Our starting design is a nanobody against a DUF6907 domain-containing protein from Streptomyces.

The target: MTARTVSIETSDHGTVEVPEPAWCTGAAHPDGVERDAIAHTGPTINVMADTERGPRRLLELLLWADAFPTPANRHGDAVYVAVQLLDGDYFGYDVTGLDGLAADLLEAAGRVRYMARRLAVENRGGDR

The nanobody: QVQLVESGGGSVQAGGSLRLSCAASGSGYLYVLMGWYRQAPGKQRELVAAIKFRGGTRYADFVKGRFTISRDNAKNTVYLQMNSLKPEDTAVYYCKANAFRSSGEPSLTDYWGQGTQVTVSS

Modelled complex:
């Protein structure tokens, strides 16, 4: 069987054939864009928190892989995870950066748990 | 939803320098590729330089090391430093961004600036 490819009509290099990995959603290779803007992106991963106003997104992560990396190569430049915090800007993370983010989130969870224990103590103290 | 605001164009003598800036507005976008195109009278619009979100660059052959593209992702701003300018560099310079939005129907969309004139006199 043939390897999976997709044909994309670029604005600057005619029609190009691009290998498409199984995880690619297709959202980052529409027709009509420059060849250099073409990429593969996976489904978003959303980290949610319940609130009194319903679920809210704490962060969104998606895998990003440039289909046509440039010759000027830096580590992590062509393949990275894009992370959006609290509806803000996107940040690009390599493996080391994601490990750091994971460590920060673990620390944050500990701080939230501490505040829950503080609240429980205050609630016991408020009978008068 | 995205607006590109260009600045830094103008007139200069041959051999001179100019620095173009283009700031992208719009929260919730990944600006995958930003760059500069130019169009001289009677010619087709052509790429000058482009830079990816993580810093990979591409230059048109006519640039020959005279121009440098850079970006500041904290400001979603792209810069073009143009040195050793020649009269044939005279054109309208357009900022372009390819912006990805993941919410709703994920999509990658092109946005253009209004253009800024660069004039290089001999």
């Amino acid at each position: 069987m043939t390897a999976r490819t997709v044909s994309i009509e670029t604005s600057d290099h005619g029609t190009v054939e691009v290998p498409e990995p199984a995880w690619c959603t297709g959202a980052a290779h529409p027709d009509g864009v420059e060849r250099d803007a073409i990429a593969h992106t996976g489904p978003t991963i959303n980290v949610m928190a319940d609130t009194e106003r319903g679920p809210r997104r704490l962060l969104e992560l998606l895998l990003w892989a440039d289909a046509f990396p440039t010759p000027a190569n830096r580590h992590g430049d062509a393949v990275y995870v894009a992370v959006q915090l609290l509806d803000g800007d996107y940040f690009g993370y390599d493996v080391t950066g994601l490990d750091g983010l994971a460590a920060d989130l673990l620390e944050a969870a500990g701080r939230v748990r501490y505040m829950a224990r503080r609240l429980a103590v205050e609630n016991r103290g408020g009978d008068r | 939803q995205v607006q590109l605001v260009e600045s830094g164009g103008g007139s200069v003598q041959a051999g001179g320098s100019l620095r173009l800036s283009c700031a992208a507005s719009g929260s919730g976008y990944l600006y995958v590729l930003m760059g500069w195109y130019r169009q001289a009278p009677g010619k087709q619009r052509e790429l000058v330089a482009a830079i990816k979100f993580r810093g990979g660059t591409r230059y048109a052959d006519f640039v020959k090391g005279r121009f440098t593209i850079s970006r500041d992702n904290a400001k979603n701003t792209v810069y073009l430093q143009m040195n050793s300018l020649k009269p044939e560099d005279t054109a309208v310079y357009y900022c372009k961004a390819n912006a990805f939005r993941s919410s709703g129907e994920p999509s990658l969309t092109d946005y253009w600036g209004q253009g800024t004139q660069v004039t290089v006199s001999s």

Residues are numbered sequentially along each chain, not by an antibody scheme. Every structure and every effect on binding here is a computed estimate, presumably reasonable but never measured.

The binder's L30, V32 and F100 gather around target W64, while its F53 lies against target Y80 and F91. On an acidic stretch of the target, E34 meets binder Y37, K96 and N98, and D36 meets binder K52 and R58. Each trial makes replacements in the best binder so far, which we call the template.

We begin with R58->L in CDR2, where arginine forms a salt bridge with target D36 but sits near the like-charged R35. Is it fair to say this variant outperforms the template? No, predicted binding is on par, and the template stays. Leucine rests against target D36 and T70, and losing an attraction may be offset by losing a repulsion.

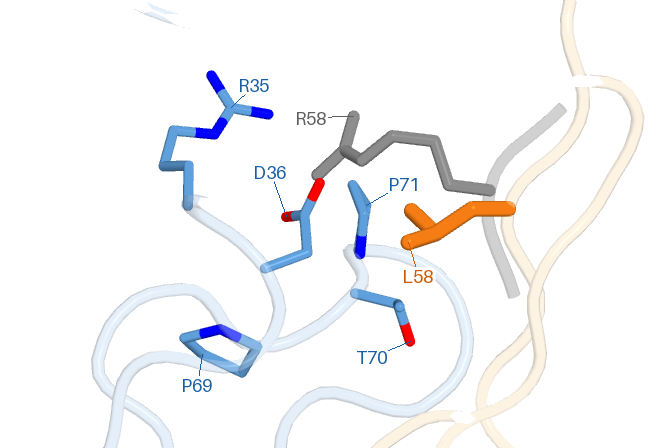
R58->L beside target R35, D36 and T70, with the old side chain gray, the new one orange and target residues blue. Throughout, dashed lines are the polar contacts of just the one model drawn; a bond that most other predictions lack is treated as absent in the text.

In CDR1, L30 touches target W64 and Y90. In CDR2, K52 pairs with target D66 and hydrogen-bonds to the backbone of D36 and F68. Does L30->W + K52->T weaken the interaction? Yes, the prediction is far worse, and no reliable binding arrangement emerges. Tryptophan may be too bulky, or threonine too short, but we cannot separate the two.

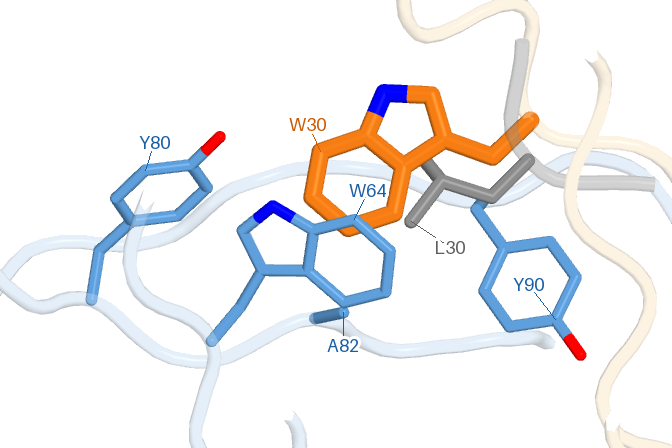
L30->W among target W64, Y80, A82 and Y90.

G28 in CDR1 only grazes target Q84, G88 and Y90. Is the G28->S variant worse at binding than the template? No, it is predicted to be better, and it becomes the template. Serine hydrogen-bonds to target Q84, which may help anchor the loop. Elsewhere, binder L30 reaches target A82, and binder R54 gains a salt bridge with target D77.

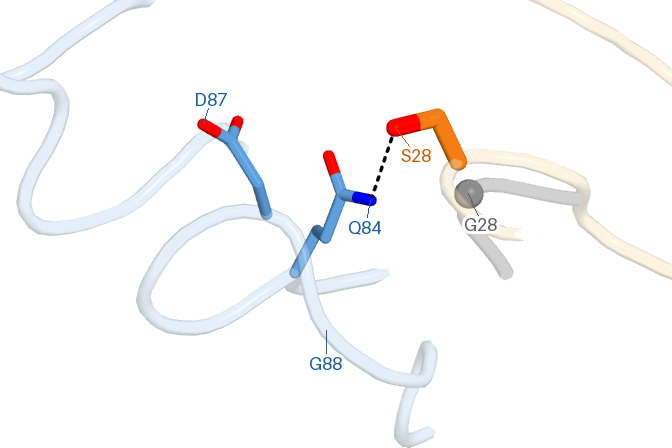
G28->S near target Q84, D87 and G88.

In CDR3, L108 lies against target A28, P30 and A37. What is the net effect of L108->M? A loss in predicted binding, so leucine stays. Methionine keeps target A28 and P30 but leaves A37, and the contacts just gained by binder L30 and R54 disappear. In this template, the more flexible side chain may let the binder settle less snugly.

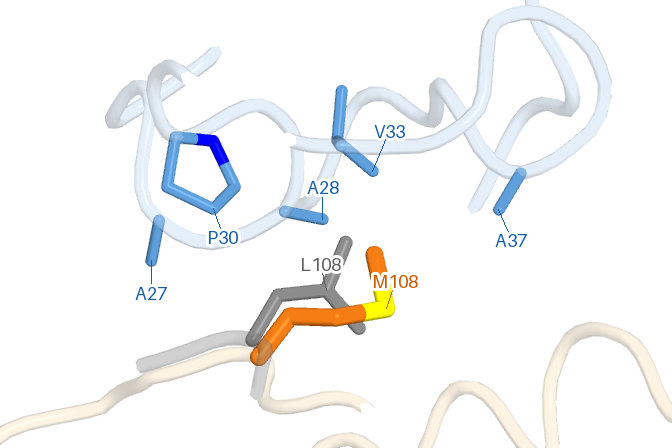
L108->M beside target A28, P30 and A37.

The next trial is R54->M + N98->Y. In CDR2, R54 pairs with target D77 and contacts Y80 and G92. In CDR3, N98 hydrogen-bonds to target E34 and touches A37. Is this variant a stronger binder than the template? Yes, it is modelled as stronger, and both replacements carry forward.

Methionine gives up the salt bridge but keeps touching target Y80 and G92. Tyrosine spreads across target V33, E34 and A37, hydrogen-bonding to both the side chain and backbone of E34. That broader fit plausibly outweighs the losses, including binder S28's hydrogen bond, though neither replacement can take the credit alone.

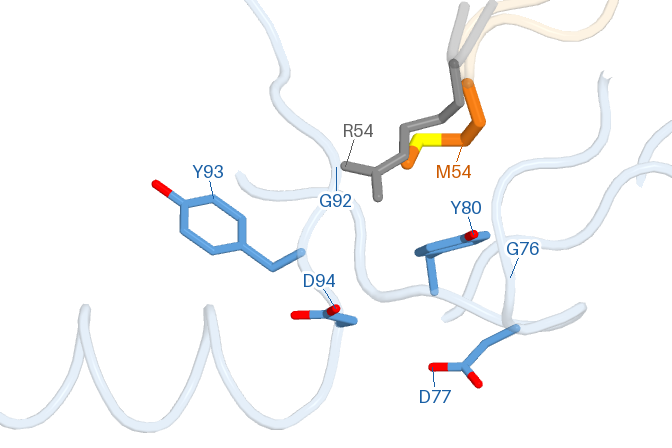
R54->M near target D77, Y80 and G92.

Now consider L108->M in the new template, where leucine touches just target A28 and P30. Can we say the variant outperforms the template? No, the two are computed to be on par, and leucine remains. Methionine adds target A37, while binder K52 loses its bond to the backbone of target D36. The effect of this replacement apparently depends on its surroundings.

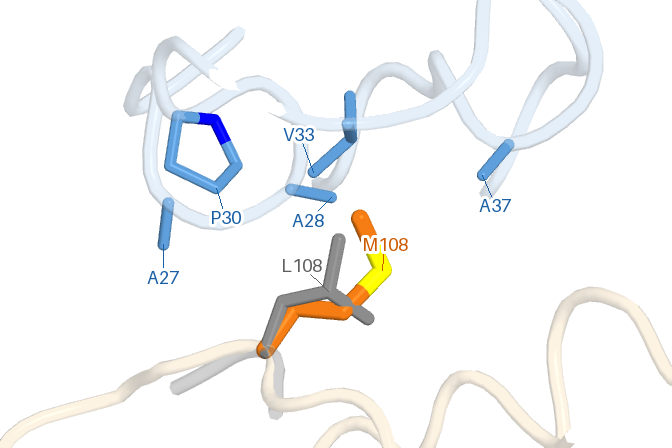
L108->M with target A28, P30, V33 and A37.

Y98->R + L108->I changes both the tyrosine covering target V33, E34 and A37 and the leucine beside target A28 and P30. Does it weaken the interaction? Yes, predicted binding falls sharply, and the binder cannot be placed with confidence. Losing the ring and its hydrogen bonds is a plausible cause, but this trial alone cannot assign blame.

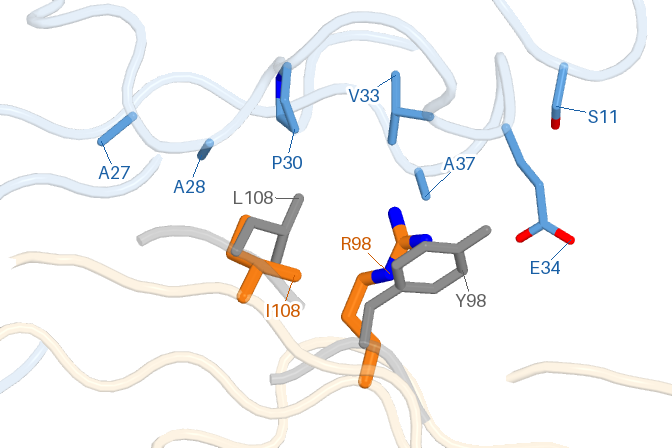
Y98->R + L108->I near target A28, P30, V33, E34 and A37.

Back in CDR2, M54 leans on target Y80 and G92. Is the M54->G variant worse at binding than the template? Yes, it is predicted to be worse. Glycine trades those contacts for a hydrogen bond between its backbone and that of target R74, and binder Y98 loses a bond to target E34. Removing the side chain probably uncovers target Y80 and loosens the loop.

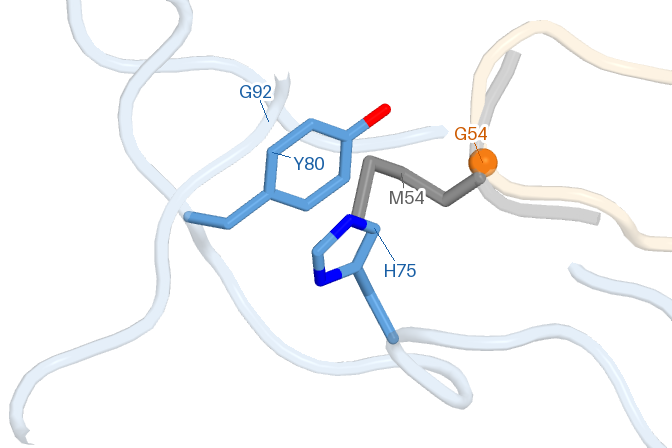
M54->G beside target H75, Y80 and G92.

Y29 in CDR1 merely brushes target D89 and Y90. What is the net effect of Y29->F, which removes its hydroxyl? Essentially none is predicted, so we keep tyrosine. Phenylalanine still just skims target Y90, suggesting that the hydroxyl contributes little at this edge of the interface.

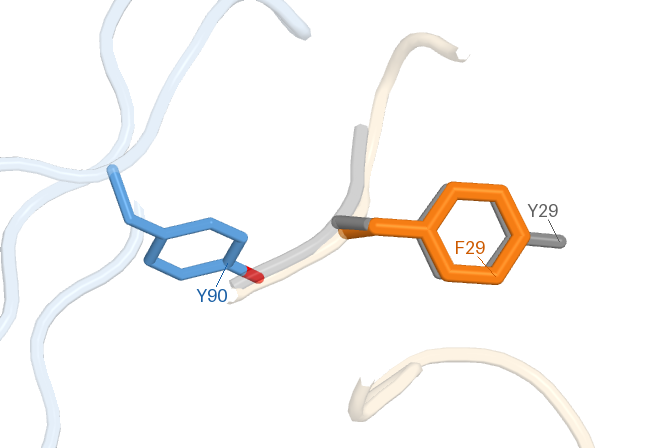
Y29->F next to target Y90.

Take Y98->R alone, replacing the ring that lies across target V33, E34 and A37. With a positive charge offered to that glutamate, is this a stronger binder than the template? No, it is modelled as far weaker, with no dependable placement on the target. This replacement is thus damaging even without L108->I. The site seems to need tyrosine's shape and hydrogen bonds more than another charge, perhaps because binder K96 already pairs with target E34.

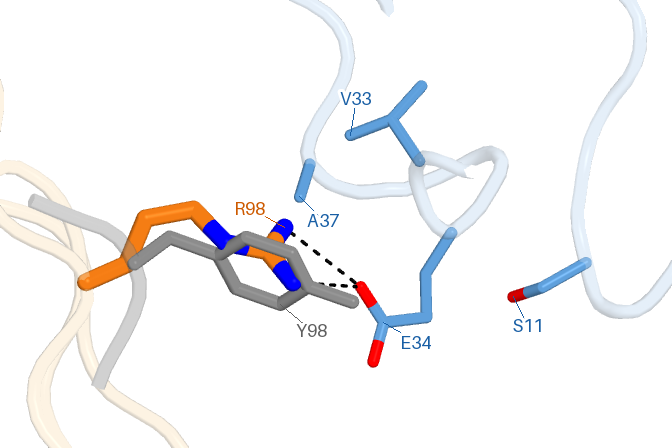
Y98->R among target S11, V33, E34 and A37.

Y98->H puts a smaller polar ring in place of the tyrosine bonded to target E34. Would you say it outperforms the template? No, it underperforms in the prediction. Histidine still touches target E34 and A37 but loses V33 and the hydrogen bonds. It probably lacks the reach to do all of tyrosine's work.

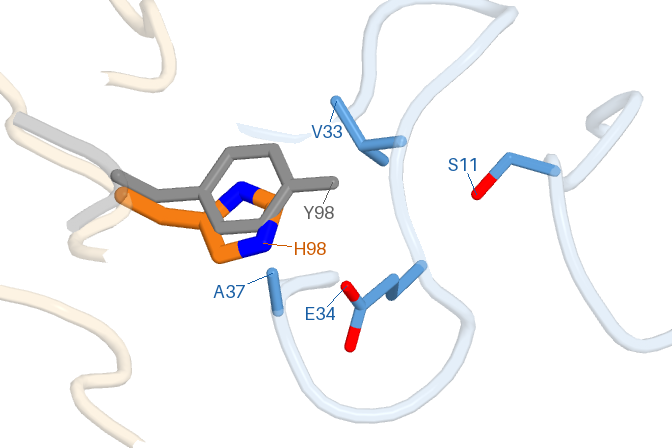
Y98->H among target S11, V33, E34 and A37.

R58->K + Y98->H alters that same tyrosine along with the arginine paired with target D36. Does the combination weaken the interaction? Yes, computed binding is weaker. Lysine preserves the salt bridge and stays near target R35, while histidine again touches only target E34 and A37. Since Y98->H loses ground by itself, it is the likely cause, and lysine offers no rescue.

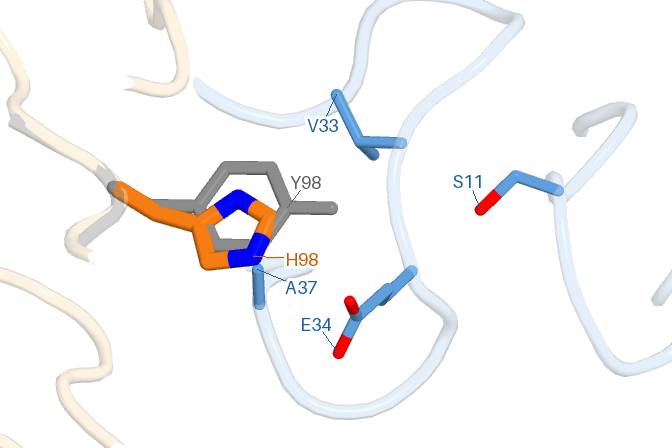
The Y98->H replacement beside target V33, E34 and A37.

F53 in CDR2 now nestles against target W64, Y90, F91 and G92, while binder Y98 holds target E34. Is F53->Y + Y98->V worse at binding than the template? Yes, it is predicted to be much worse. Binder Y53 gains target Y80 and a bond to the backbone of G92, but leaves W64 and Y90. Valine touches only target A37. Either loss of aromatic contact could be responsible, and new hydrogen bonds from CDR1 do not compensate.

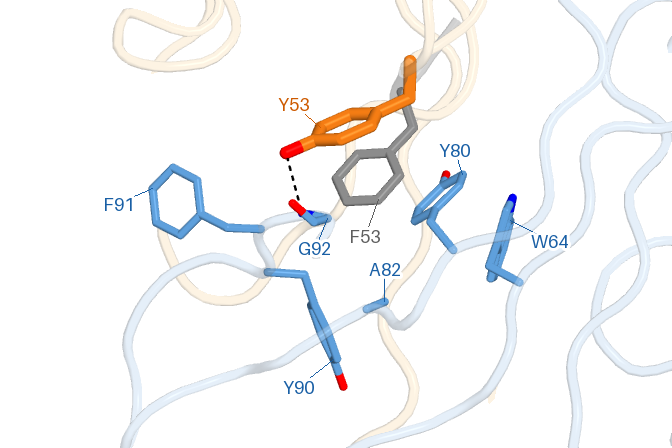
F53->Y among target W64, Y80, Y90, F91 and G92.

In this template, K52 forms a salt bridge with target D36, touches D66, and bonds to the backbone of D36 and F68. What is the net effect of K52->Q? Predicted binding is about the same, and lysine stays. Glutamine loses the salt bridge but keeps those backbone bonds and adds another to target T70. Reaching the target's backbone may matter more here than charge.

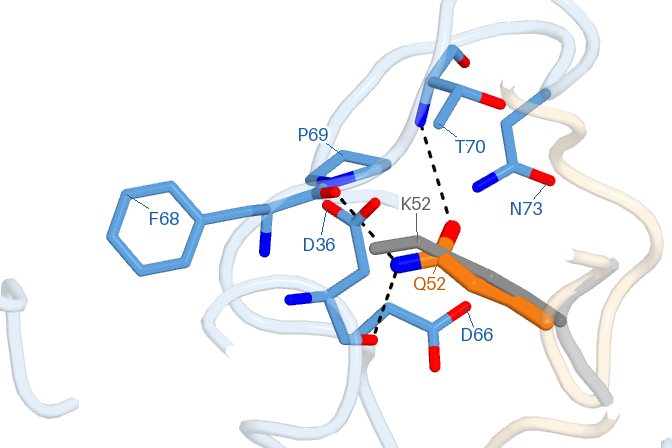
K52->Q near target D36, D66, F68 and T70.

L30->I shifts the branch point of the CDR1 side chain resting on target W64 and Y90. Is this variant a stronger binder than the template? Yes, it is expected to be stronger, and it becomes the template. Isoleucine keeps both partners and adds target L62. Binder S28 regains its bond to target Q84 and binder F53 reaches target A82, although binder F100 leaves target W64. With size unchanged, a better match of shape is the likely explanation.

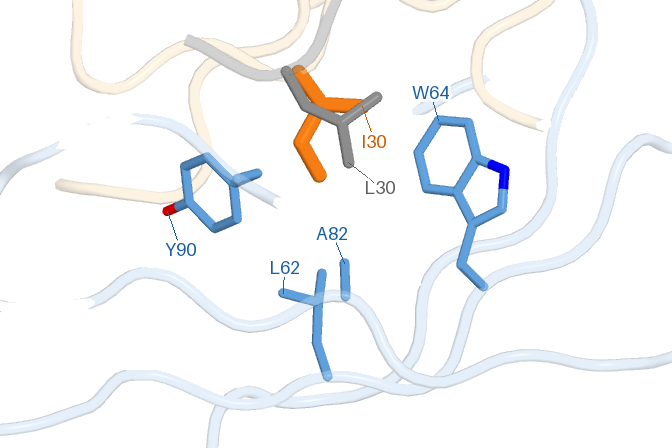
L30->I against target L62, W64, A82 and Y90.

In CDR3, S102 hydrogen-bonds to target E60 and Y90, and L108 now touches only target P30. Is it fair to say S102->A + L108->M outperforms the template? No, modelled binding is on par, so the template stands. Alanine loses the hydrogen bonds and hardly meets the target, while methionine adds target A28. Binder F100 regains target W64 and binder S107 bonds to the backbone of target A27, so gains and losses may cancel.

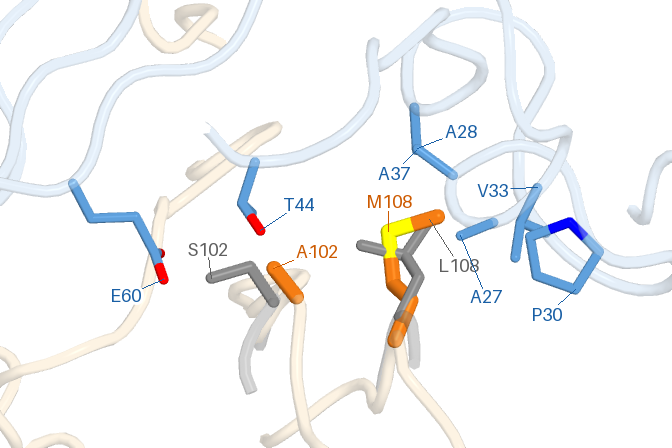
S102->A + L108->M near target A27, A28, P30, T44 and E60.

The best design overall therefore carries G28->S + L30->I + R54->M + N98->Y. It is predicted to bind far better than the starting design, and its interface is modelled with confidence.

Its sequence: QVQLVESGGGSVQAGGSLRLSCAASGSSYIYVLMGWYRQAPGKQRELVAAIKFMGGTRYADFVKGRFTISRDNAKNTVYLQMNSLKPEDTAVYYCKAYAFRSSGEPSLTDYWGQGTQVTVSS

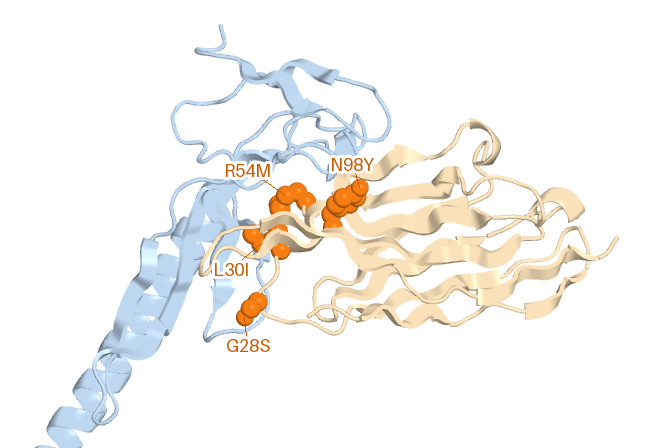
The whole final complex, with the target pale blue, the binder pale orange and the side chains changed from the start as orange spheres.

So what does this target want from a binder? The predictions favor tyrosine at binder position 98, covering target V33 and A37 while bonding to E34, supported by binder Y37 and K96. On the hydrophobic surface around target L62, W64, Y80 and Y90, they favor a binder with isoleucine at 30, phenylalanine at 53 and a substantial side chain such as methionine at 54. A small polar serine at 28 suits the neighboring target Q84.

The predictions are more tolerant elsewhere in the binder. Position 52 accepts lysine or glutamine, both able to reach the target's backbone, while 58 accepts leucine and 29 phenylalanine. Methionine at 108 brings no advantage. They argue against arginine or histidine at 98, glycine at 54, and the pairs L30->W + K52->T and F53->Y + Y98->V. Even beside the target's acidic residues, they favor close fit and well-placed hydrogen bonds over added positive charge.